# An antibody Fv against a bacterial anti-sigma factor antagonist

The target, an anti-sigma factor antagonist: MDINRTHYNRCSVVWANGRIDTNTAPDLEKAFKEVINENKANIVFDMDEVNFISSRGIWVILETQKACKREDGDFVIAQANEDIKKSLDLAGVQHFVHMYDDLIEAVGSF

The starting Fv, numbered sequentially along each chain: VH: QVQLVQSGAEVKETGESLNISCKVSGNISTYQWISWVRQMPGNGLEWMGRINIGDSYTNYRPSFQGHVTISADKSTSTAYLQWRSLKASDTAMYYCARTDGESTGTHEDGGSLMIWGQGTMVTVSS VL: EIVMTQSPLTLPVTPGAPASISCRSSQSLVSRRARLLRDWYLQKPGQSPQLLIYLASLRESGVPDRFSGSGSGTDFTLKISRVEAEDVGVYYCMQPSPSPDFGQGTRLEIK

Backbone model:
Amino acid sequence: MDINRTHYNRCSVVWANGRIDTNTAPDLEKAFKEVINENKANIVFDMDEVNFISSRGIWVILETQKACKREDGDFVIAQANEDIKKSLDLAGVQHFVHMYDDLIEAVGSF
Amino acid sequence: QVQLVQSGAEVKETGESLNISCKVSGNISTYQWISWVRQMPGNGLEWMGRINIGDSYTNYRPSFQGHVTISADKSTSTAYLQWRSLKASDTAMYYCARTDGESTGTHEDGGSLMIWGQGTMVTVSS
Amino acid sequence: EIVMTQSPLTLPVTPGAPASISCRSSQSLVSRRARLLRDWYLQKPGQSPQLLIYLASLRESGVPDRFSGSGSGTDFTLKISRVEAEDVGVYYCMQPSPSPDFGQGTRLEIK
């Protein structure tokens, strides 16, 4: 799994590819924590090239959103495919995390 | 607040060496890139290359590779643009510019040049 | 190797009139994310360049809403709805990925 971080004045975009599972979720969690620790609590998670997410990965998303909120920021998702959206919806993620089809719309929401 | 402060203007002759600097002030992240941008008199902007201050990984535009050296001193948060032997065609304004970003795979930042230095004018006479 | 081409290279505009600047790349970027990556910069006379627009259409902080950007892939446009005297300068499009690459610039002038 590759992870990219791009920082704008509005927010930080964190991008990852491939599978978010028990083996990779810790690396993603670390990346989100590092962004927040640098006082960058407005996060767009770009899921354009994510093809699988486990319950552990969903837990990382929800915990990161909570951490962003504690720092008076927010956490949103961009470009999740239909299978990923279904997995997130079944877990109730849509009640806590806004999802955008368009990366520009997600960044622009901040 | 982050600022980029460049070294002063230089008047040189062909064949001389030169080192100009770009100091990052303010709170500094290990995820920062400093780009060097050339603007020859009456011409547009040309990206020359960049360096990650944190690990000194360097990336050059192919046309500038071998003609200049980009380096950094992490302890002073300073990037450098260096020539071993100046040419008259090196007469230009040189800007440094900063982005923040990191990739585990490619050292691509993909970010915008959000913060610019004031420029360093370099004049090389024959 | 991607070539960035701006049009026009010189743009004389009557104060209060709209302006439009085109930026075209010789080929589309390979990743979906990268196809959205186009910046616009303004260099006012005697000043360092400043970021105006990133991600094709998002305004940087402090940029007036008369500036708008659009496009994706190979064709991008910067528009100024009503040109003002402080808008004079050289406008550059830039592709930030895989590494920065500037267009040749468009000099906006008041006529």
């Amino acid at each position: 799994m590759d992870i990219n971080r791009t920082h704008y004045n509005r927010c930080s975009v964190v991008w990852a590819n491939g599978r978010i599972d028990t083996n990779t979720a810790p690396d993603l969690e670390k990346a989100f924590k590092e962004v927040i620790n640098e006082n960058k609590a407005n996060i767009v998670f770009d899921m354009d090239e994510v093809n699988f997410i486990s319950s552990r990965g969903i837990w990382v998303i929800l915990e990161t959103q909570k951490a962003c909120k504690r720092e008076d920021g927010d956490f949103v998702i961009a470009q999740a495919n239909e299978d990923i959206k279904k997995s997130l919806d079944l877990a109730g993620v849509q009640h806590f995390v806004h999802m955008y089809d368009d990366l520009i719309e997600a960044v622009g929401s901040f | 607040q982050v600022q980029l402060v460049q070294s002063g203007a230089e008047v040189k002759e062909t064949g001389e060496s030169l080192n100009i600097s770009c100091k990052v002030s303010g709170n500094i992240s290990t995820y920062q890139w400093i780009s060097w941008v050339r603007q020859m008199p009456g011409n547009g902007l040309e990206w020359m290359g960049r360096i990650n201050i944190g690990d000194s990984y360097t990336n050059y535009r192919p046309s500038f590779q071998g003609h200049v050296t980009i380096s950094a001193d992490k302890s002073t948060s300073t990037a450098y643009l260096q020539w071993r032997s100046l040419k008259a065609s090196d007469t230009a304004m040189y800007y440094c510019a900063r982005t923040d970003g990191e990739s585990t795979g490619t050292h691509e930042d993909g970010g915008s040049l959000m913060i610019w230095g004031q420029g360093t004018m370099v004049t090389v006479s024959s | 190797e991607i070539v960035m081409t701006q049009s026009p290279l010189t743009l004389p505009v009557t104060p209060g009139a709209p302006a439009s600047i085109s930026c075209r790349s010789s080929q589309s970027l390979v990743s979906r994310r990268a196809r959205l990556l186009r910046d616009w910069y303004l260099q006012k006379p005697g000043q360092s360049p400043q970021l105006l627009i990133y991600l094709a259409s998002l305004r940087e902080s402090g940029v007036p809403d008369r500036f708008s950007g659009s496009g994706s892939g190979t064709d991008f446009t910067l528009k100024i709805s009503r040109v003002e005297a402080e808008d004079v300068g050289v406008y550059y499009c830039m592709q930030p990925s895989p590494s920065p690459d500037f267009g040749q610039g468009t000099r906006l002038e008041i006529k």

All structures and binding effects here are computer predictions, with nothing measured.

## CDR-H3 and the light-chain loops

Is this binder improved by heavy Met114Asn? It appears not; predicted binding worsens. In the parent, our best design so far, this CDR-H3 methionine rests against the target's Tyr8. Asparagine is shorter and polar, probably a poorer partner for an aromatic ring, and the variant has no reliable pose.

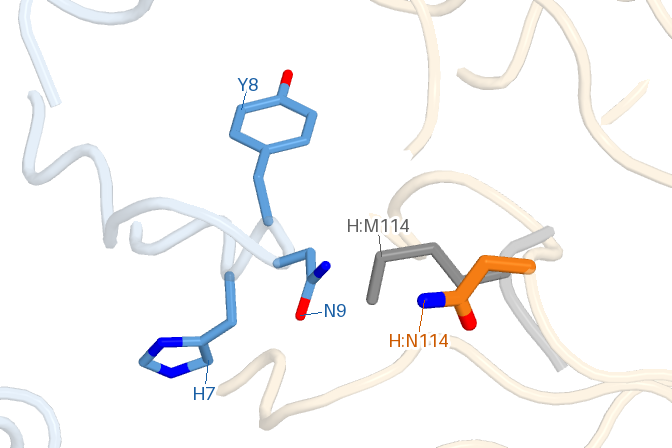
Heavy Met114Asn near target His7, Tyr8 and Asn9, with the old side chain gray, the new one orange and the target blue. These views use one predicted model apiece and draw its polar contacts as dashes; the discussion ignores those that don't recur across predictions.

True or false: heavy Ser103Gln with light Glu60Asp makes a weaker binder? True, by prediction. Heavy 103 still packs against target Asn4, and light 60, in CDR-L2, still hydrogen-bonds to target Asn9. The losses lie elsewhere: heavy Tyr31's bond to target Glu34 and light Leu58's contact with target Gly108. Changing side-chain length may shift the fit even when local contacts survive.

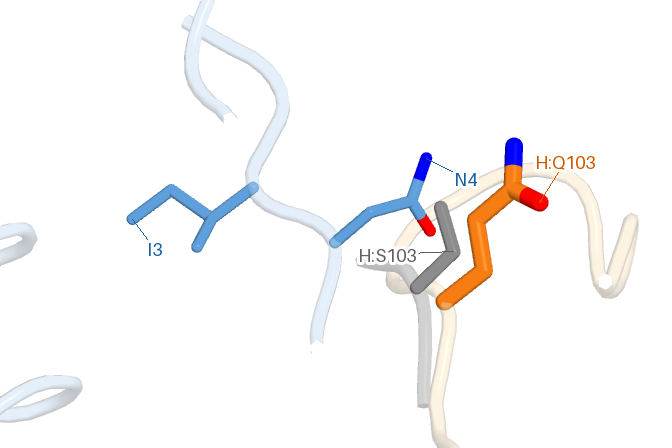
Heavy Ser103Gln beside target Ile3 and Asn4.

Good or bad for binding: light Leu36Ser with light Leu58Ile? Bad, as modelled. Leu36, in CDR-L1, covers Leu103 and Ile104 on a target helix, whereas serine only grazes Ile104. In CDR-L2, Ile58 keeps target Ile104 and Val107 and trades Gly108 for Arg10. Lost hydrophobic cover at light 36 is a plausible cause, though the mutations come together.

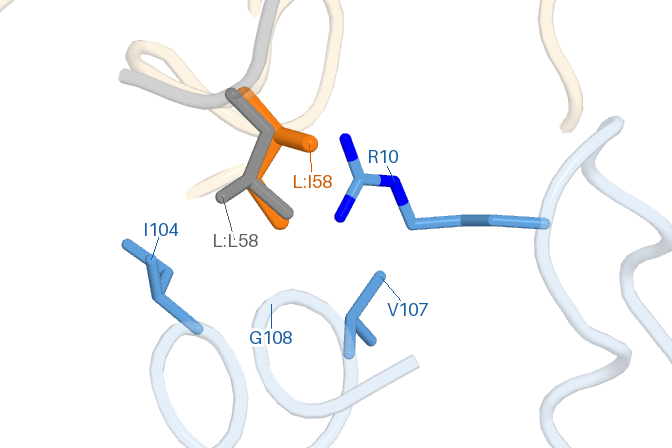
Light Leu58Ile among target Arg10, Ile104, Val107 and Gly108.

Would light Leu55Phe with light Arg59Tyr change how the binder holds the target? Yes, it is expected to bind far more weakly. In the parent's CDR-L2, Leu55 sits against target Tyr8 and Val107, while Arg59 just brushes target Arg10. The variant has no dependable pose. Either new ring might crowd this surface.

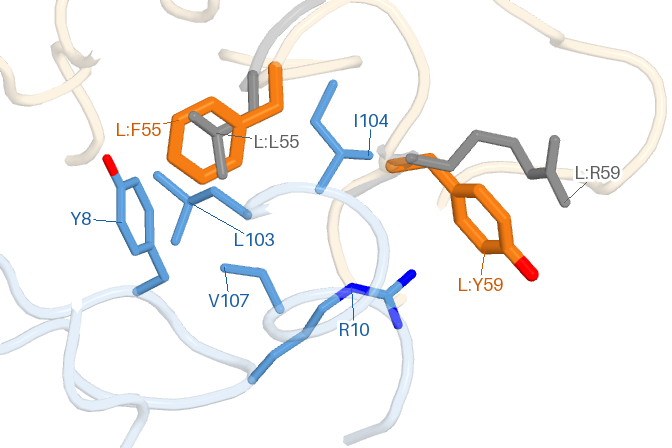
Light Leu55Phe and Arg59Tyr near target Tyr8, Arg10 and Val107.

Does light Leu55Gly alone improve the binder? Apparently not; predicted binding falls sharply, again without a trustworthy pose. Glycine removes the side chain that bridges target Tyr8 and Val107 and loosens the backbone. This single mutation suggests that the leucine is an anchor.

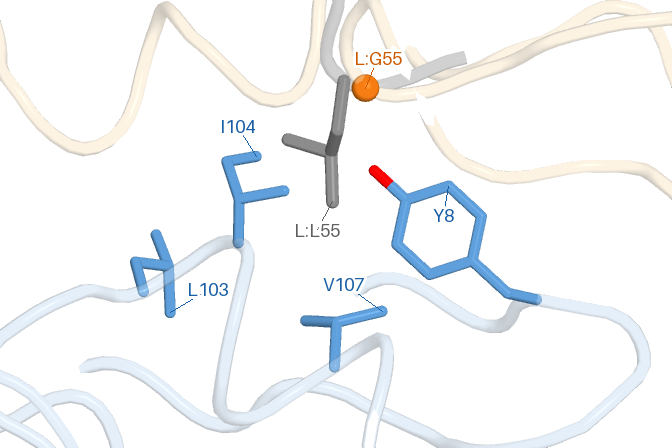
Light Leu55Gly facing target Tyr8, Leu103, Ile104 and Val107.

True or false: heavy Gly111Ile weakens binding? True, the computed binding is weaker. Both residues make only glancing contact with target Thr6, so contacts do not explain it. Perhaps CDR-H3 needs glycine's backbone freedom here.

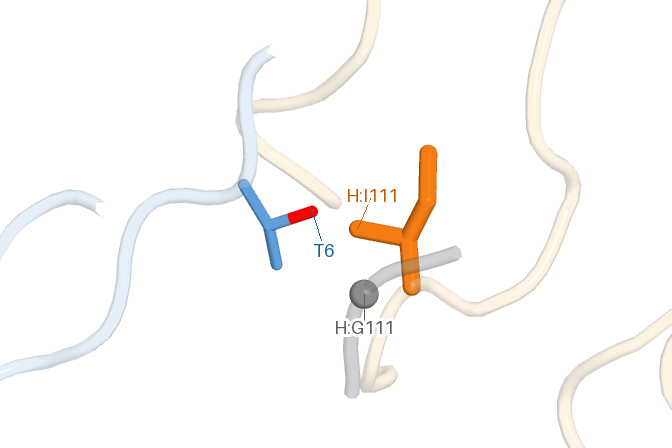
Heavy Gly111Ile beside target Thr6.

## The charged and polar contacts

Is light Arg32Gly good or bad for binding? Bad, the prediction says. This CDR-L1 arginine lies against target Asp48, forms a salt bridge with it and hydrogen-bonds to target Gln79. Glycine hardly reaches Asp48, and light Leu58 also loses target Gly108. A long, positive side chain seems to suit this acidic spot.

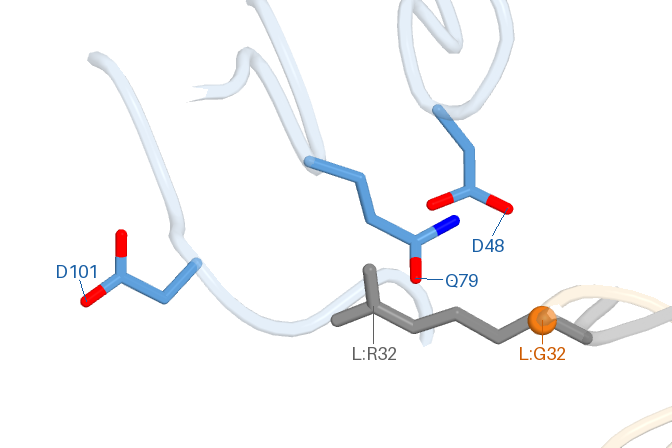
Light Arg32Gly near target Asp48, Gln79 and Asp101.

Would heavy Tyr31Ile with heavy Met114Asp bind any differently from the parent? Yes, more weakly, as modelled. Tyr31, in CDR-H1, hydrogen-bonds to target Arg5 and Glu34 and packs against Arg5 and Glu38. Isoleucine, lacking ring and hydroxyl, only skims Glu38. Asp114 gives up target Tyr8 for a faint touch on Asn9. Heavy Ser29's bond to target Glu38 and light Leu58's contact with target Gly108 also go. Either mutation could be responsible.

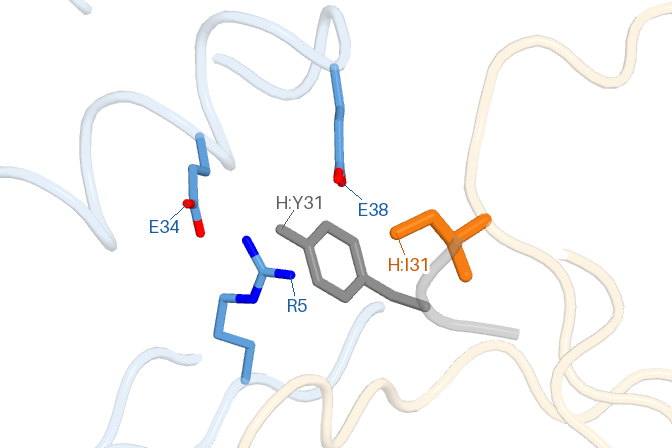
Heavy Tyr31Ile near target Arg5, Glu34 and Glu38.

Is the binder helped by heavy Tyr31Arg with light Glu60His? It appears not; computed binding worsens. Arg31 gains salt bridges to target Glu34 and Glu38, but brings its positive charge close to target Arg5, which may offset them. Light His60 loses the hydrogen bond to target Asn9, and light Leu58 again leaves target Gly108.

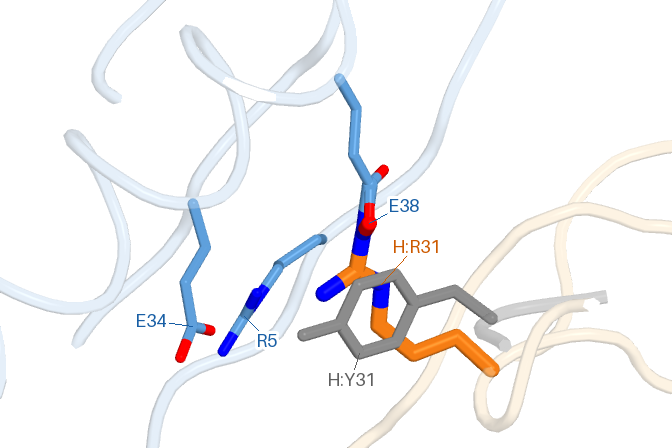
Heavy Tyr31Arg among target Arg5, Glu34 and Glu38.

True or false: heavy Ser103Asp with heavy Met114Gln gives a weaker binder? True, according to the prediction. Asp103 keeps the packing against target Asn4. Gln114 exchanges packing on target Tyr8 for a hydrogen bond to the His7 backbone, and heavy Thr104 loses a bond to the backbone of target Ile3. All three polar replacements for Met114 occur in weaker variants, suggesting a preference for a nonpolar chain, though only asparagine is tested alone.

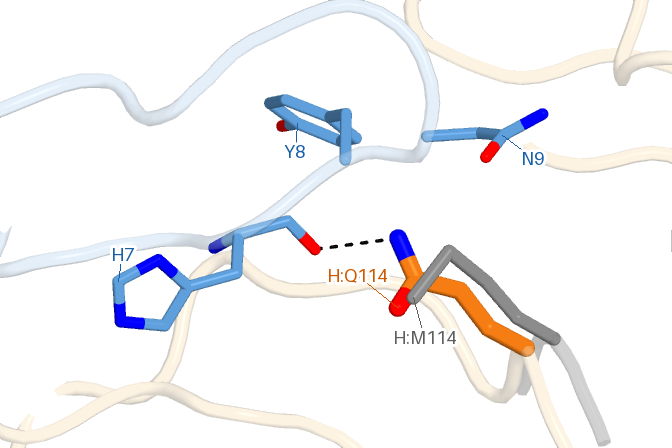
Heavy Met114Gln near target His7, Tyr8 and Asn9.

Good or bad for binding: heavy Tyr31Trp with light Leu55Gln? Very bad, by prediction, and no convincing pose emerges. Tryptophan is bulkier and lacks the hydroxyl that tyrosine offers target Arg5 and Glu34. Glutamine puts a polar group where leucine meets target Tyr8 and Val107. We cannot divide the blame, but every variant altering light Leu55 fares far worse.

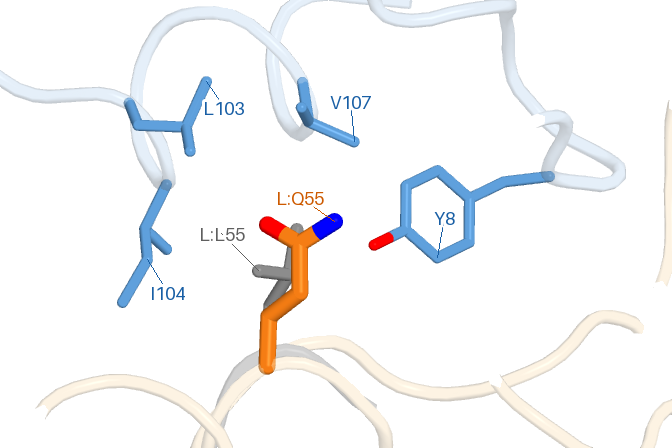
Light Leu55Gln, laid onto the parent's pose, near target Tyr8, Leu103, Ile104 and Val107.

## The target's N-terminal strand and its surroundings

Would heavy Glu102Asp with light Leu58Ile bind any differently? Yes, predicted binding is far stronger, and this variant becomes the parent. Glu102 pairs backbone to backbone with Arg5 on the target's strand. Asp102 keeps that pairing and adds a salt bridge to Arg5 and a bond from its backbone to Asn4; the shorter side chain seems to place the charge better. Light Ile58 again trades target Gly108 for Arg10, and heavy Tyr31 loses its bond to target Glu34. Since Leu58Ile also appears in a weaker variant, Asp102 is the likelier cause, but neither is tested alone.

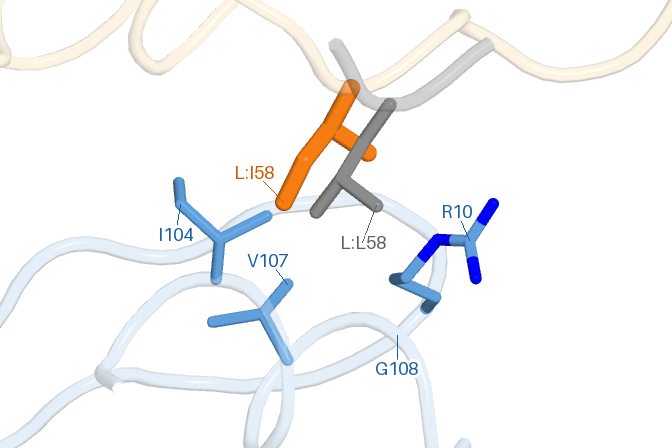
Light Leu58Ile against target Arg10, Ile104, Val107 and Gly108.

Is this new parent improved by light Arg33Lys with light Ser57Asn? It appears not; modelled binding is much worse. Arg33 now hydrogen-bonds to target Asn4 and lies against Asn4 and Trp15. Lysine keeps the charge but only grazes target Asn4 and Asp46, so arginine's flat guanidinium group may be what matters. Light Asn57 packs more closely than serine on target Ile104, and light Arg32 gains a bond to target Gln79, while heavy Tyr31 loses its bond to target Arg5.

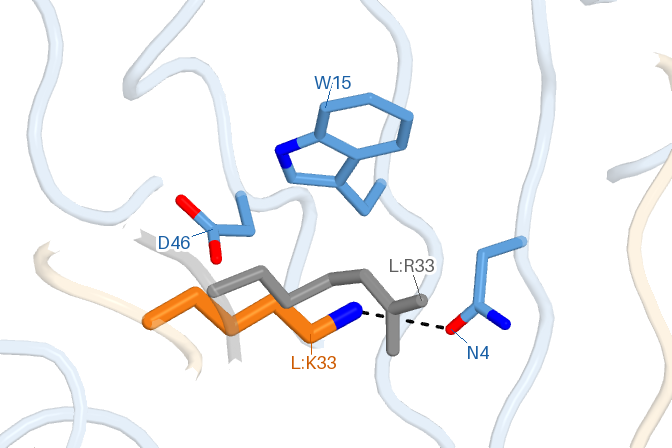
Light Arg33Lys near target Asn4, Trp15 and Asp46.

True or false: heavy Asn52His with heavy Ser103Asn weakens the binder? False, it is predicted to bind more strongly, and both mutations carry forward. Heavy 52, in CDR-H2, has no lasting target contact before or after. Asn103 packs against target Asn4 where serine made a hydrogen bond, and heavy Tyr31 gains contact with target Lys40. These small changes do not clearly explain the gain.

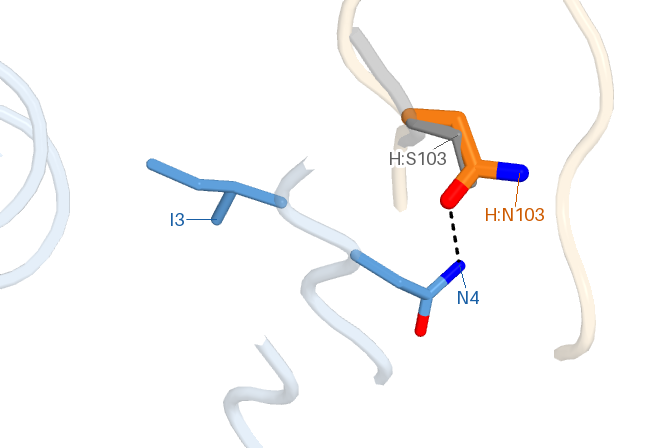
Heavy Ser103Asn beside target Ile3 and Asn4.

Are heavy Asp102Glu and heavy Thr104Ile together good or bad for binding? Very bad, as computed. Glu102 retains backbone pairing but loses the salt bridge to target Arg5 and the bond to Asn4. Ile104 keeps backbone pairing with target Ile3 and packs on Ile3 and Arg5, but lacks threonine's hydroxyl bond to the Ile3 backbone. In CDR-H1, Ser29 and Thr30 gain bonds to target Glu38, while Thr30 and Tyr31 lose packing. The result fits a preference for Asp102, though the lost hydroxyl may matter too.

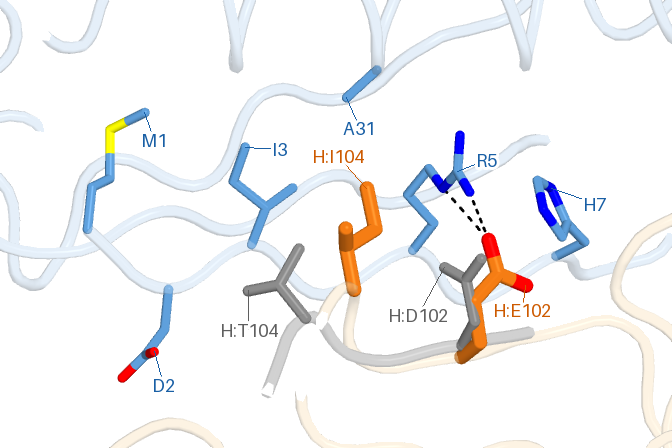
Heavy Thr104Ile and Asp102Glu near target Ile3, Arg5 and His7.

Would heavy Gly110Ile with heavy Gly111Asn alter binding? Yes, it is expected to be far weaker. Both glycines scarcely meet the target. Ile110 remains marginal, Asn111 packs on target Thr6, and heavy Asp100 gains a salt bridge to target Lys40. However, heavy Thr30 loses packing on target Glu38, as does heavy Tyr31 on His7 and Lys40. As with Gly111Ile, added side chains may distort CDR-H3.

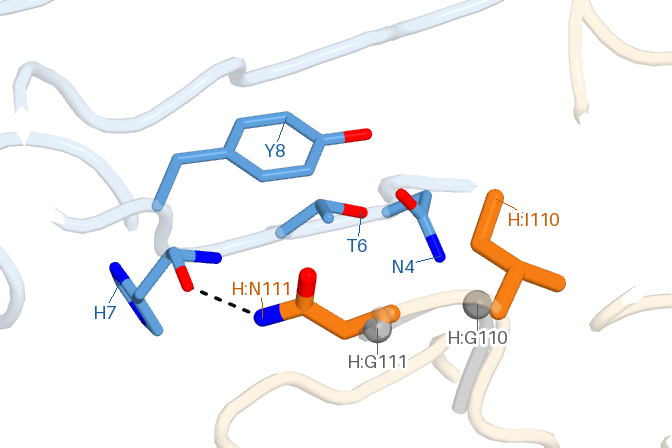
Heavy Gly110Ile and Gly111Asn along target Asn4, Thr6, His7 and Tyr8.

Is the binder improved by light Ala34Arg? It appears so; predicted binding strengthens, and the mutation stays. Neither residue holds a steady target contact, so the effect is probably indirect, perhaps through the shape of CDR-L1. Light Arg33 gains packing on target Asn4, and heavy Ser29 and Thr30 gain bonds to target Glu38, while light Arg32 loses packing on target Asp48.

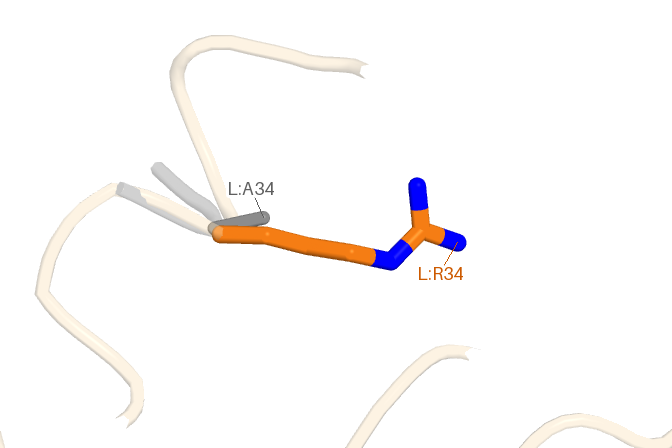
Light Ala34Arg, with no target residue close enough to be drawn.

## What the target asks of a binder

This last variant is the best overall, with a confidently modelled interface and far stronger predicted binding than the start. It carries heavy Asn52His, Glu102Asp and Ser103Asn, and light Ala34Arg and Leu58Ile.

Its sequence: VH: QVQLVQSGAEVKETGESLNISCKVSGNISTYQWISWVRQMPGNGLEWMGRIHIGDSYTNYRPSFQGHVTISADKSTSTAYLQWRSLKASDTAMYYCARTDGDNTGTHEDGGSLMIWGQGTMVTVSS VL: EIVMTQSPLTLPVTPGAPASISCRSSQSLVSRRRRLLRDWYLQKPGQSPQLLIYLASIRESGVPDRFSGSGSGTDFTLKISRVEAEDVGVYYCMQPSPSPDFGQGTRLEIK

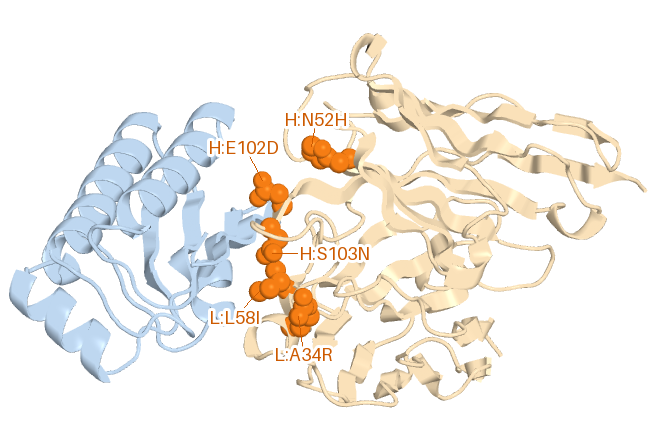
The final complex, with the target pale blue, the binder pale orange and the changed side chains as orange spheres.

The predictions favor a CDR-H3 that pairs with the target's strand: heavy Asp100, Asp102 and Thr104 meet the backbone of target His7, Arg5 and Ile3. They favor a short acid at heavy 102 for target Arg5, a hydroxyl at heavy 104 and glycines at heavy 110 and 111.

Around target Tyr8, Leu103, Ile104 and Val107, they favor nonpolar side chains: heavy Met114, light Leu36, light Ile58 and especially light Leu55. Heavy Tyr31 suits the mixed charges of target Arg5, Glu38 and Lys40, while light Arg32 meets target Asp48 and light Arg33 meets target Asn4 and Trp15. Light Arg34 helps without direct contact.

The predictions argue against polar replacements in the hydrophobic patch, stripping the CDR-L1 arginines and filling in the CDR-H3 glycines. Many of these preferences rest on paired mutations and remain tentative.